Side-chain replacements in a minibinder against SigV

The target is the RNA polymerase sigma factor SigV from Clostridia, possibly a single domain of it.

Target sequence: MSAIDKETFCKLVKEYTPNMYRLSFGILHSKADAEDAVGEGILKAYENLHTLRKPERFRPWIMQITANEARKIYQKAKRVAVMEQVEEMAPAFVDDHHELWDAVMMLDVIYREVIILYFYEALPIKEIGRILRIAEGTVKSRLSRGKKQLREML

Starting binder sequence: MSAARRAWRLAREILREHPGEELEAALLRILFAIRGAVEGFRSLEDVVREINRVMRENPGPEILREYALAAIPELARDPERAERLERLLREEE

Modelled complex:
Amino acid sequence: MSAIDKETFCKLVKEYTPNMYRLSFGILHSKADAEDAVGEGILKAYENLHTLRKPERFRPWIMQITANEARKIYQKAKRVAVMEQVEEMAPAFVDDHHELWDAVMMLDVIYREVIILYFYEALPIKEIGRILRIAEGTVKSRLSRGKKQLREML
Amino acid sequence: MSAARRAWRLAREILREHPGEELEAALLRILFAIRGAVEGFRSLEDVVREINRVMRENPGPEILREYALAAIPELARDPERAERLERLLREEE
Repeated sequence: MSAIDKETFCKLVKEYTPNMYRLSFGILHSKADAEDAVGEGILKAYENLHTLRKPERFRPWIMQITANEARKIYQKAKRVAVMEQVEEMAPAFVDDHHELWDAVMMLDVIYREVIILYFYEALPIKEIGRILRIAEGTVKSRLSRGKKQLREML
Repeated sequence: MSAARRAWRLAREILREHPGEELEAALLRILFAIRGAVEGFRSLEDVVREINRVMRENPGPEILREYALAAIPELARDPERAERLERLLREEE
């Protein structure tokens, strides 16, 4: 049976919605798409609440569901939005408040997602591998390459 | 020079005297954590907890603490939030 009841689920979802949104926006670079990914992620999480075996696993569990939904939307949008990606990658007025985030958004998505999970969400490499369904060695190499690209931008 | 570049320049000065990939990764984690706090998408309590964890997991916790305290004024636009973060970091010791 599930590790938490429905009332606890709703409380935790409210708590982690900003984290889900940050990851989704980092992958999708679109407010509307990120909101869709978060909404679908919440629905999927509720439908699959029985798969959460330990309450302390809620954070990596909800982030995995969210990453899956965002990546599905990304792949669909990628096939359609190749020309639109160029438009979003060159914002006319990047201000000083968001320069680190904007640098992260300039990375390819495979680097962006590990950077966000590691640096913004503070998740260990093992959990990132579970969330993204990639080997720990792949997480490490993507972090190394993403960090290098970020340092060159700074 | 942007705020992130100013804050990272401080880290590069530290790395010049104390080179190492582990220290570099830790400094970068602190930079991101402070930026999240001052930009408002991470709570101050979460960021303090992460910085303290980074200090526990890496050699040279005093270097890391000194970097965090020096980077806050470079990254923060809101003096009240910067002061709160600085206070919380000092109290966790």

All structures and effects on binding described here are computed, not measured.

The first step combines R35D and E39Q in the binder's second helix. Arg35 lies against target His97 and Leu100 and hydrogen-bonds to the backbone of Asp96 and His97, while Glu39 only grazes His97 and His98. The pair is predicted to stabilize the complex greatly, and both replacements are kept. Asp35 still touches target Leu100 and now hydrogen-bonds to Tyr120, whereas Gln39 has no lasting contact. Binder Phe32 also reaches target Ile115. A short carboxylate may suit the tyrosine hydroxyl, although the two replacements cannot be credited separately here.

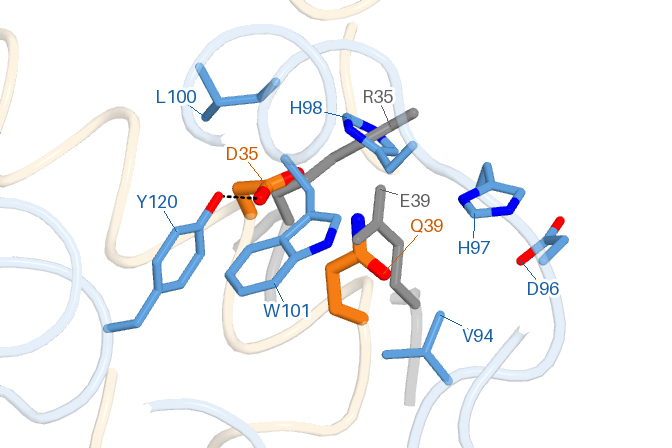
R35D and E39Q near target His97, Leu100 and Tyr120, with old side chains in gray, new ones in orange and target residues in blue. The close-ups each come from a single predicted structure, whose polar contacts are dashed; the description keeps to bonds found in a majority of the models.

The next step makes W8E and G36L. Trp8, in the binder's first helix, rests on target Arg151 and Leu154, and Gly36, in the second, just brushes Tyr120. The result is predicted to be strongly deleterious, so the best design so far is unchanged. No reliable binding arrangement emerges. Exchanging a broad aromatic ring for a charge may remove useful packing, but Leu36 could also be responsible.

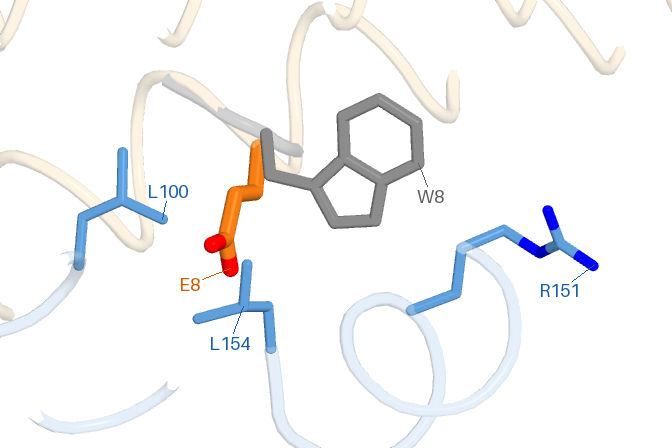
W8E, overlaid on the earlier design's pose, beside target Leu100, Arg151 and Leu154.

A25P and L28K both fall in the second helix. Binder Ala25 has no consistent partner, while Leu28 packs against target Phe119 and Lys147. Together they are predicted to destabilize the complex and are set aside. Lys28 loses that packing and brings a positive charge near target Arg151, and binder Phe32 loses touch with Val104. Repulsion is a plausible cause. Pro25 makes no contact, but proline lacks a backbone amide hydrogen and may disturb the helix.

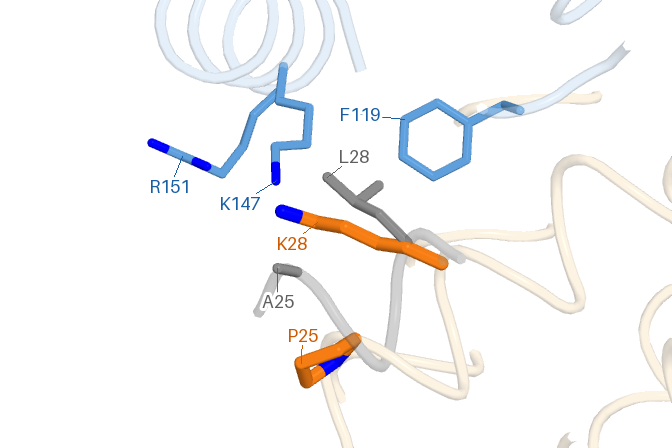
L28K and A25P with target Phe119, Lys147 and Arg151.

Two peripheral arginines change in R12K and R42E. Binder Arg12, in the first helix, grazes target Arg151, and Arg42, in a loop, lies at the edge of Phe119, Tyr120 and Ala122. This step is predicted to be deleterious and is not retained. Glu42 gains a hydrogen bond to target Asn19 and a salt bridge with Arg22, but sits near the negative Glu121. Lys12 only skims Leu154. Binder Trp8 also leaves target Arg151, and binder Phe41 leaves Tyr120, so repulsion and lost packing may outweigh the new polar bonds.

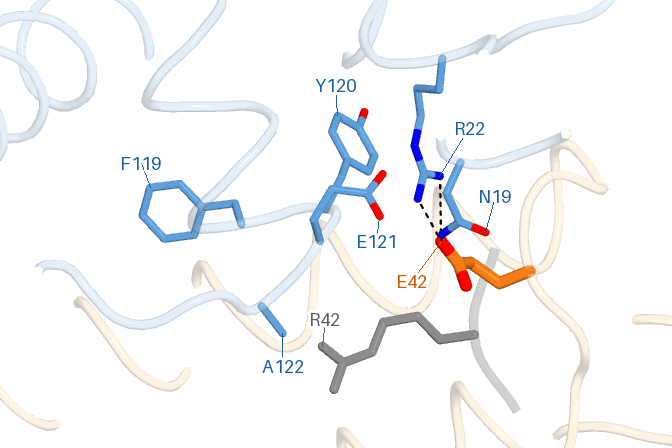
R42E among target Asn19, Arg22, Tyr120 and Glu121.

G36M and G40T add side chains where the binder has none. Gly36 lightly touches target Tyr120, and Gly40, in the loop after the second helix, has no regular contact. The combination is predicted to destabilize the complex and is dropped. Met36 packs against Tyr120, but that tyrosine loses its hydrogen bond to binder Asp35 and its contact with Phe41. Methionine may displace better partners, or Thr40, which finds no partner, may strain a loop that suits glycine.

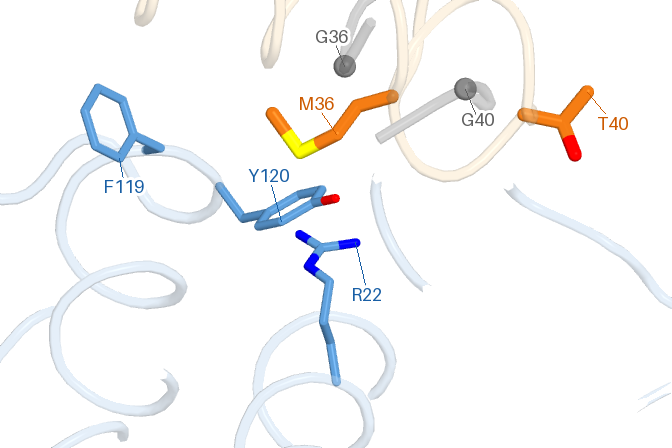
G36M and G40T near target Arg22, Phe119 and Tyr120.

Another step pairs F32M with G40V. Binder Phe32, in the second helix, nestles among target Leu100, Val104, Ile115, Phe119 and Tyr120, while Gly40 is free of the target. A strongly deleterious effect is predicted, and neither is adopted. Met32 reaches target Leu150 but loses Val104 and Ile115, and binder Leu28 slips off Phe119. A flexible chain probably fills this hydrophobic pocket less well than a flat ring, though Val40, again without a partner, may add to the cost.

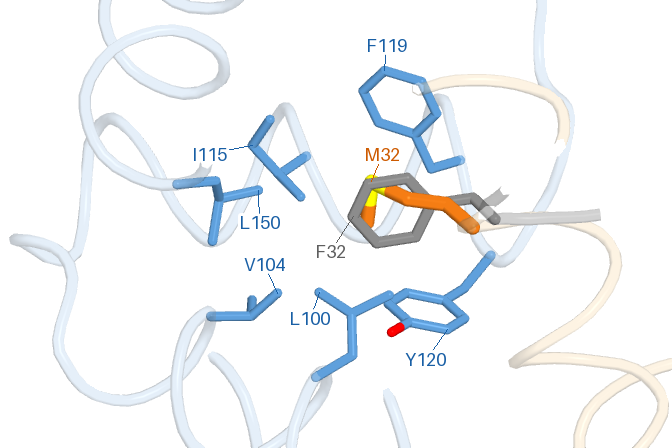
F32M amid target Leu100, Val104, Ile115, Phe119, Tyr120 and Leu150.

F32Y and D35I alter the same pocket residue together with binder Asp35, which touches target Leu100 and hydrogen-bonds to Tyr120. They are predicted to destabilize the complex severely and are discarded. The variant has no dependable modelled placement. Isoleucine cannot make the side-chain hydrogen bond, and tyrosine adds a polar group to a nonpolar site, so either could contribute.

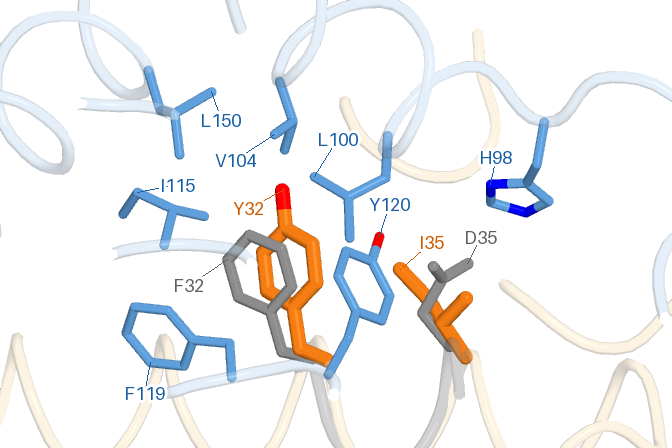
F32Y and D35I, overlaid on the earlier design's pose, with target Leu100, Val104, Phe119 and Tyr120.

F32Y is then made alone, adding only a hydroxyl to the ring in the target's hydrophobic pocket. It is predicted to be deleterious, and Phe32 stays. Tyr32 hydrogen-bonds to the backbone of target Leu100 and keeps most of the packing, touching Leu150 instead of Ile115. The bond apparently does not repay the cost of burying a hydroxyl. The milder outcome also suggests that D35I added to the damage in the preceding step.

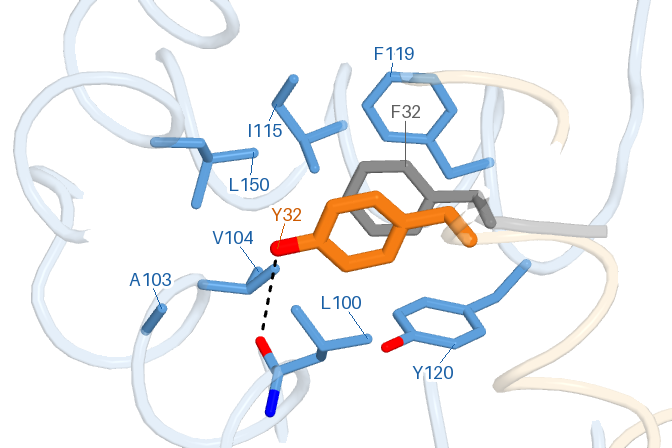
F32Y beside target Leu100, Val104, Ile115 and Leu150.

A4G and F41H act at separate edges of the interface. Ala4, in the binder's first helix, contacts target Glu99 and Leu100, and the loop residue Phe41 lies against Arg22, Trp101 and Tyr120. The step is predicted to destabilize the complex and is not carried forward. Gly4 hardly reaches Leu100, and His41 only grazes Arg22. Binder Phe32 also loses target Ile115, and Asp35 its bond to Tyr120. Both replacements give up nonpolar surface, which probably loosens the fit.

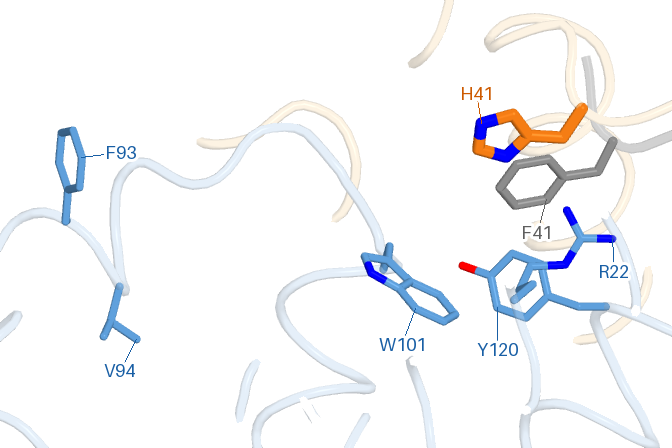
F41H near target Arg22, Trp101 and Tyr120.

A4V enlarges the binder alanine that meets target Glu99 and Leu100. It is predicted to be neutral, and the best design so far keeps alanine. Val4 touches the same residues. Binder Ser2 gains a hydrogen bond to Glu99 while Asp35 loses its bond to Tyr120, and these changes may roughly cancel.

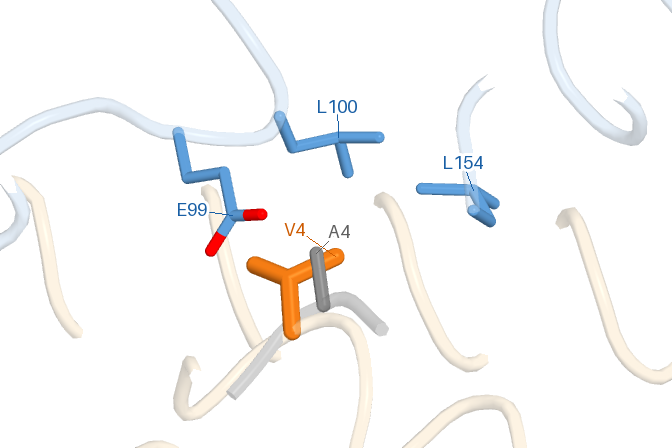
A4V with target Glu99, Leu100 and Leu154.

D35R restores the starting arginine, removing the binder aspartate that contacts target Leu100 and Tyr120 while leaving Gln39 in place. This single replacement is predicted to be strongly deleterious, so Asp35 remains. No trustworthy arrangement of the complex is found. With Gln39 present, aspartate is thus much preferred, perhaps because a short acceptor fits beside Tyr120 better than a long cation. This supports a role for R35D in the first step.

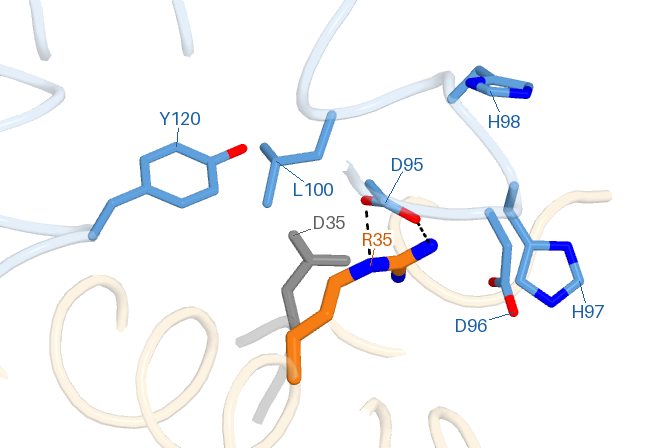
D35R, overlaid on the earlier design's pose, near target Asp96, His97, Leu100 and Tyr120.

D35V and R42I introduce branched hydrophobic residues. Binder Asp35 bonds to target Tyr120, and Arg42 loosely borders Phe119, Tyr120 and Ala122. The prediction is that they greatly destabilize the complex, and both are left behind. Again the binder cannot be placed with confidence. The share of Ile42 is unknown, but valine, like isoleucine and arginine, appears to be a poor substitute for Asp35.

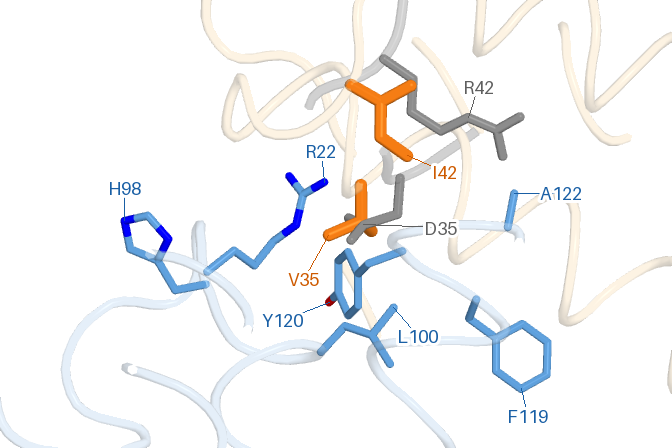
D35V and R42I, overlaid on the earlier design's pose, with target Leu100, Phe119, Tyr120 and Ala122.

A76I changes a binder loop residue that has no steady contact with the target. It is predicted to be beneficial and joins the best design so far. Ile76 does not engage the target either, but binder Trp8 now packs against target Leu100 and Leu150, and Gln39 against Trp101. The larger side chain may adjust the binder's own packing, although no direct contact explains the gain.

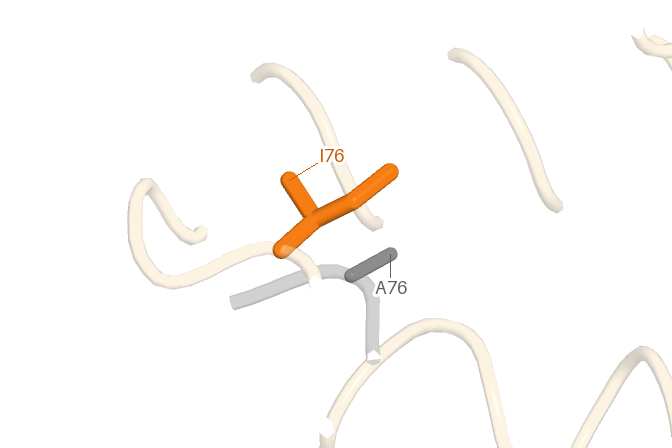
A76I, with no target residue close enough to be drawn.

A3L lengthens a residue in the binder's first helix that only brushes target Glu99. The replacement is predicted to destabilize the complex, and Ala3 is retained. Leu3 makes no closer contact. Elsewhere, binder Ser2 and Gln39 gain hydrogen bonds to target Glu99 and His98, respectively, so the contacts do not account for the result.

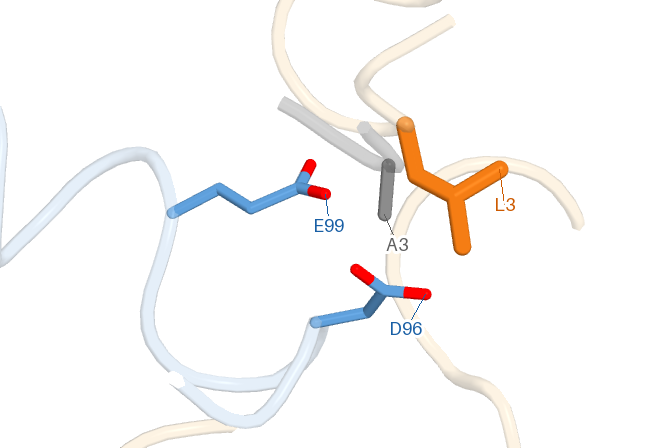
A3L near target Asp96 and Glu99.

A4L and G36N follow. In the best design so far, binder Ala4 touches target Leu100, and Gly36 scarcely meets Tyr120. The pair is predicted to stabilize the complex, and both are carried forward. The binder shifts on the target. Leu4 packs against Glu99, Leu100 and Leu154, and its backbone hydrogen-bonds to Glu99. Asn36 lies against Tyr120 and hydrogen-bonds to that residue's backbone and to Arg22. Binder Gln39 also bonds to Tyr120, while Trp8 gives up Leu100 and Leu150. Leucine may reach farther than valine could, and asparagine offers polar bonds that leucine and methionine cannot, but neither replacement is tested alone.

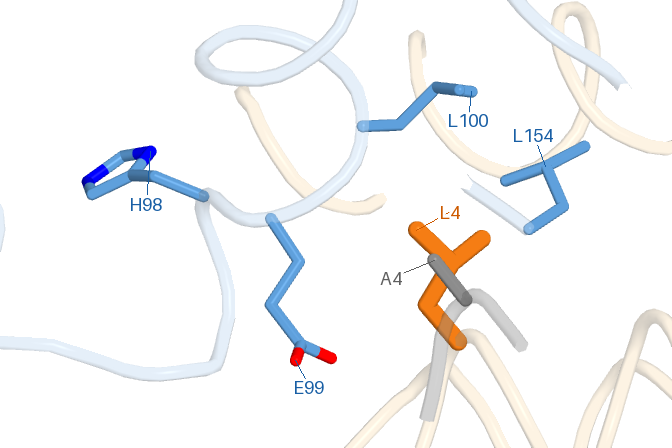
A4L against target Glu99, Leu100 and Leu154.

F32I and N36M replace the binder's pocket-filling ring and the amide that bonds to target Arg22 and Tyr120. They are predicted to be strongly deleterious and are not kept. Ile32 retains target Leu100, Phe119 and Tyr120 but loses Val104, Ile115 and Leu150. Met36 touches Tyr120 without hydrogen bonding, and binder Asp35 loses that tyrosine altogether. An underfilled pocket and a disrupted polar network probably both contribute.

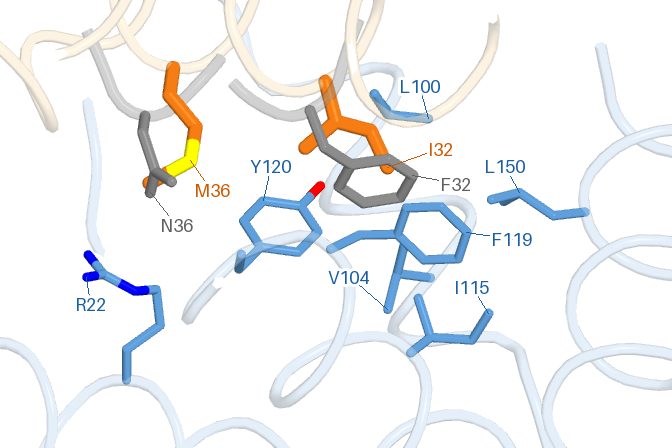
F32I and N36M with target Arg22, Val104, Ile115, Tyr120 and Leu150.

The best design overall carries A4L, R35D, G36N, E39Q and A76I. It is predicted to form a much more stable complex than the starting binder, and its interface is modelled with confidence.

Final binder sequence: MSALRRAWRLAREILREHPGEELEAALLRILFAIDNAVQGFRSLEDVVREINRVMRENPGPEILREYALAAIPELIRDPERAERLERLLREEE

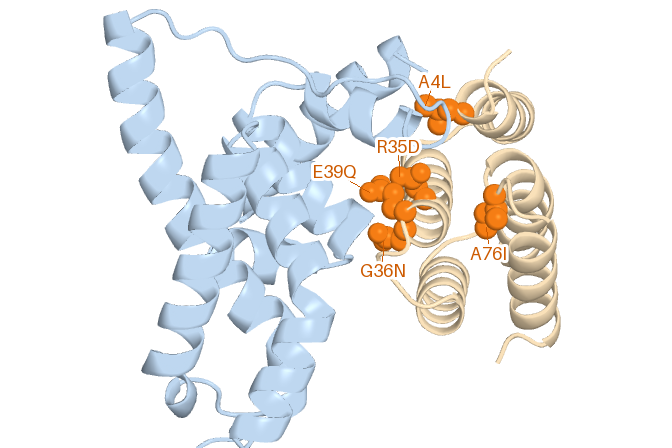
The whole final complex, with the target in pale blue, the binder in pale orange and side chains that differ from the start as orange spheres.

The predictions favor a hydrophobic anchor bordered by compact polar residues. Binder position 32 does best with phenylalanine, which fills the pocket of target Leu100, Val104, Ile115, Phe119, Tyr120 and Leu150. Beside it, aspartate at 35 is strongly preferred, and the favored design adds Asn36 and Gln39, all hydrogen-bonding to target Tyr120, with Asn36 also reaching Arg22. Paired replacements suggest, less firmly, keeping nonpolar bulk at binder Leu4 and Trp8 against target Leu154, at Leu28 against Phe119, and at Phe41 against Arg22. Isoleucine at 76 is favored despite lying off the interface.

The predictions disfavor tyrosine at binder position 32, arginine at 35 alongside Gln39, and leucine at 3. Variants also fare worse when they carry aliphatic residues at 32, 35 or 36, branched residues in place of Gly40, or a like charge next to target Arg151 or Glu121. Against this target, a new hydrogen bond or salt bridge is not enough to improve predicted binding when it comes at the expense of the surrounding fit.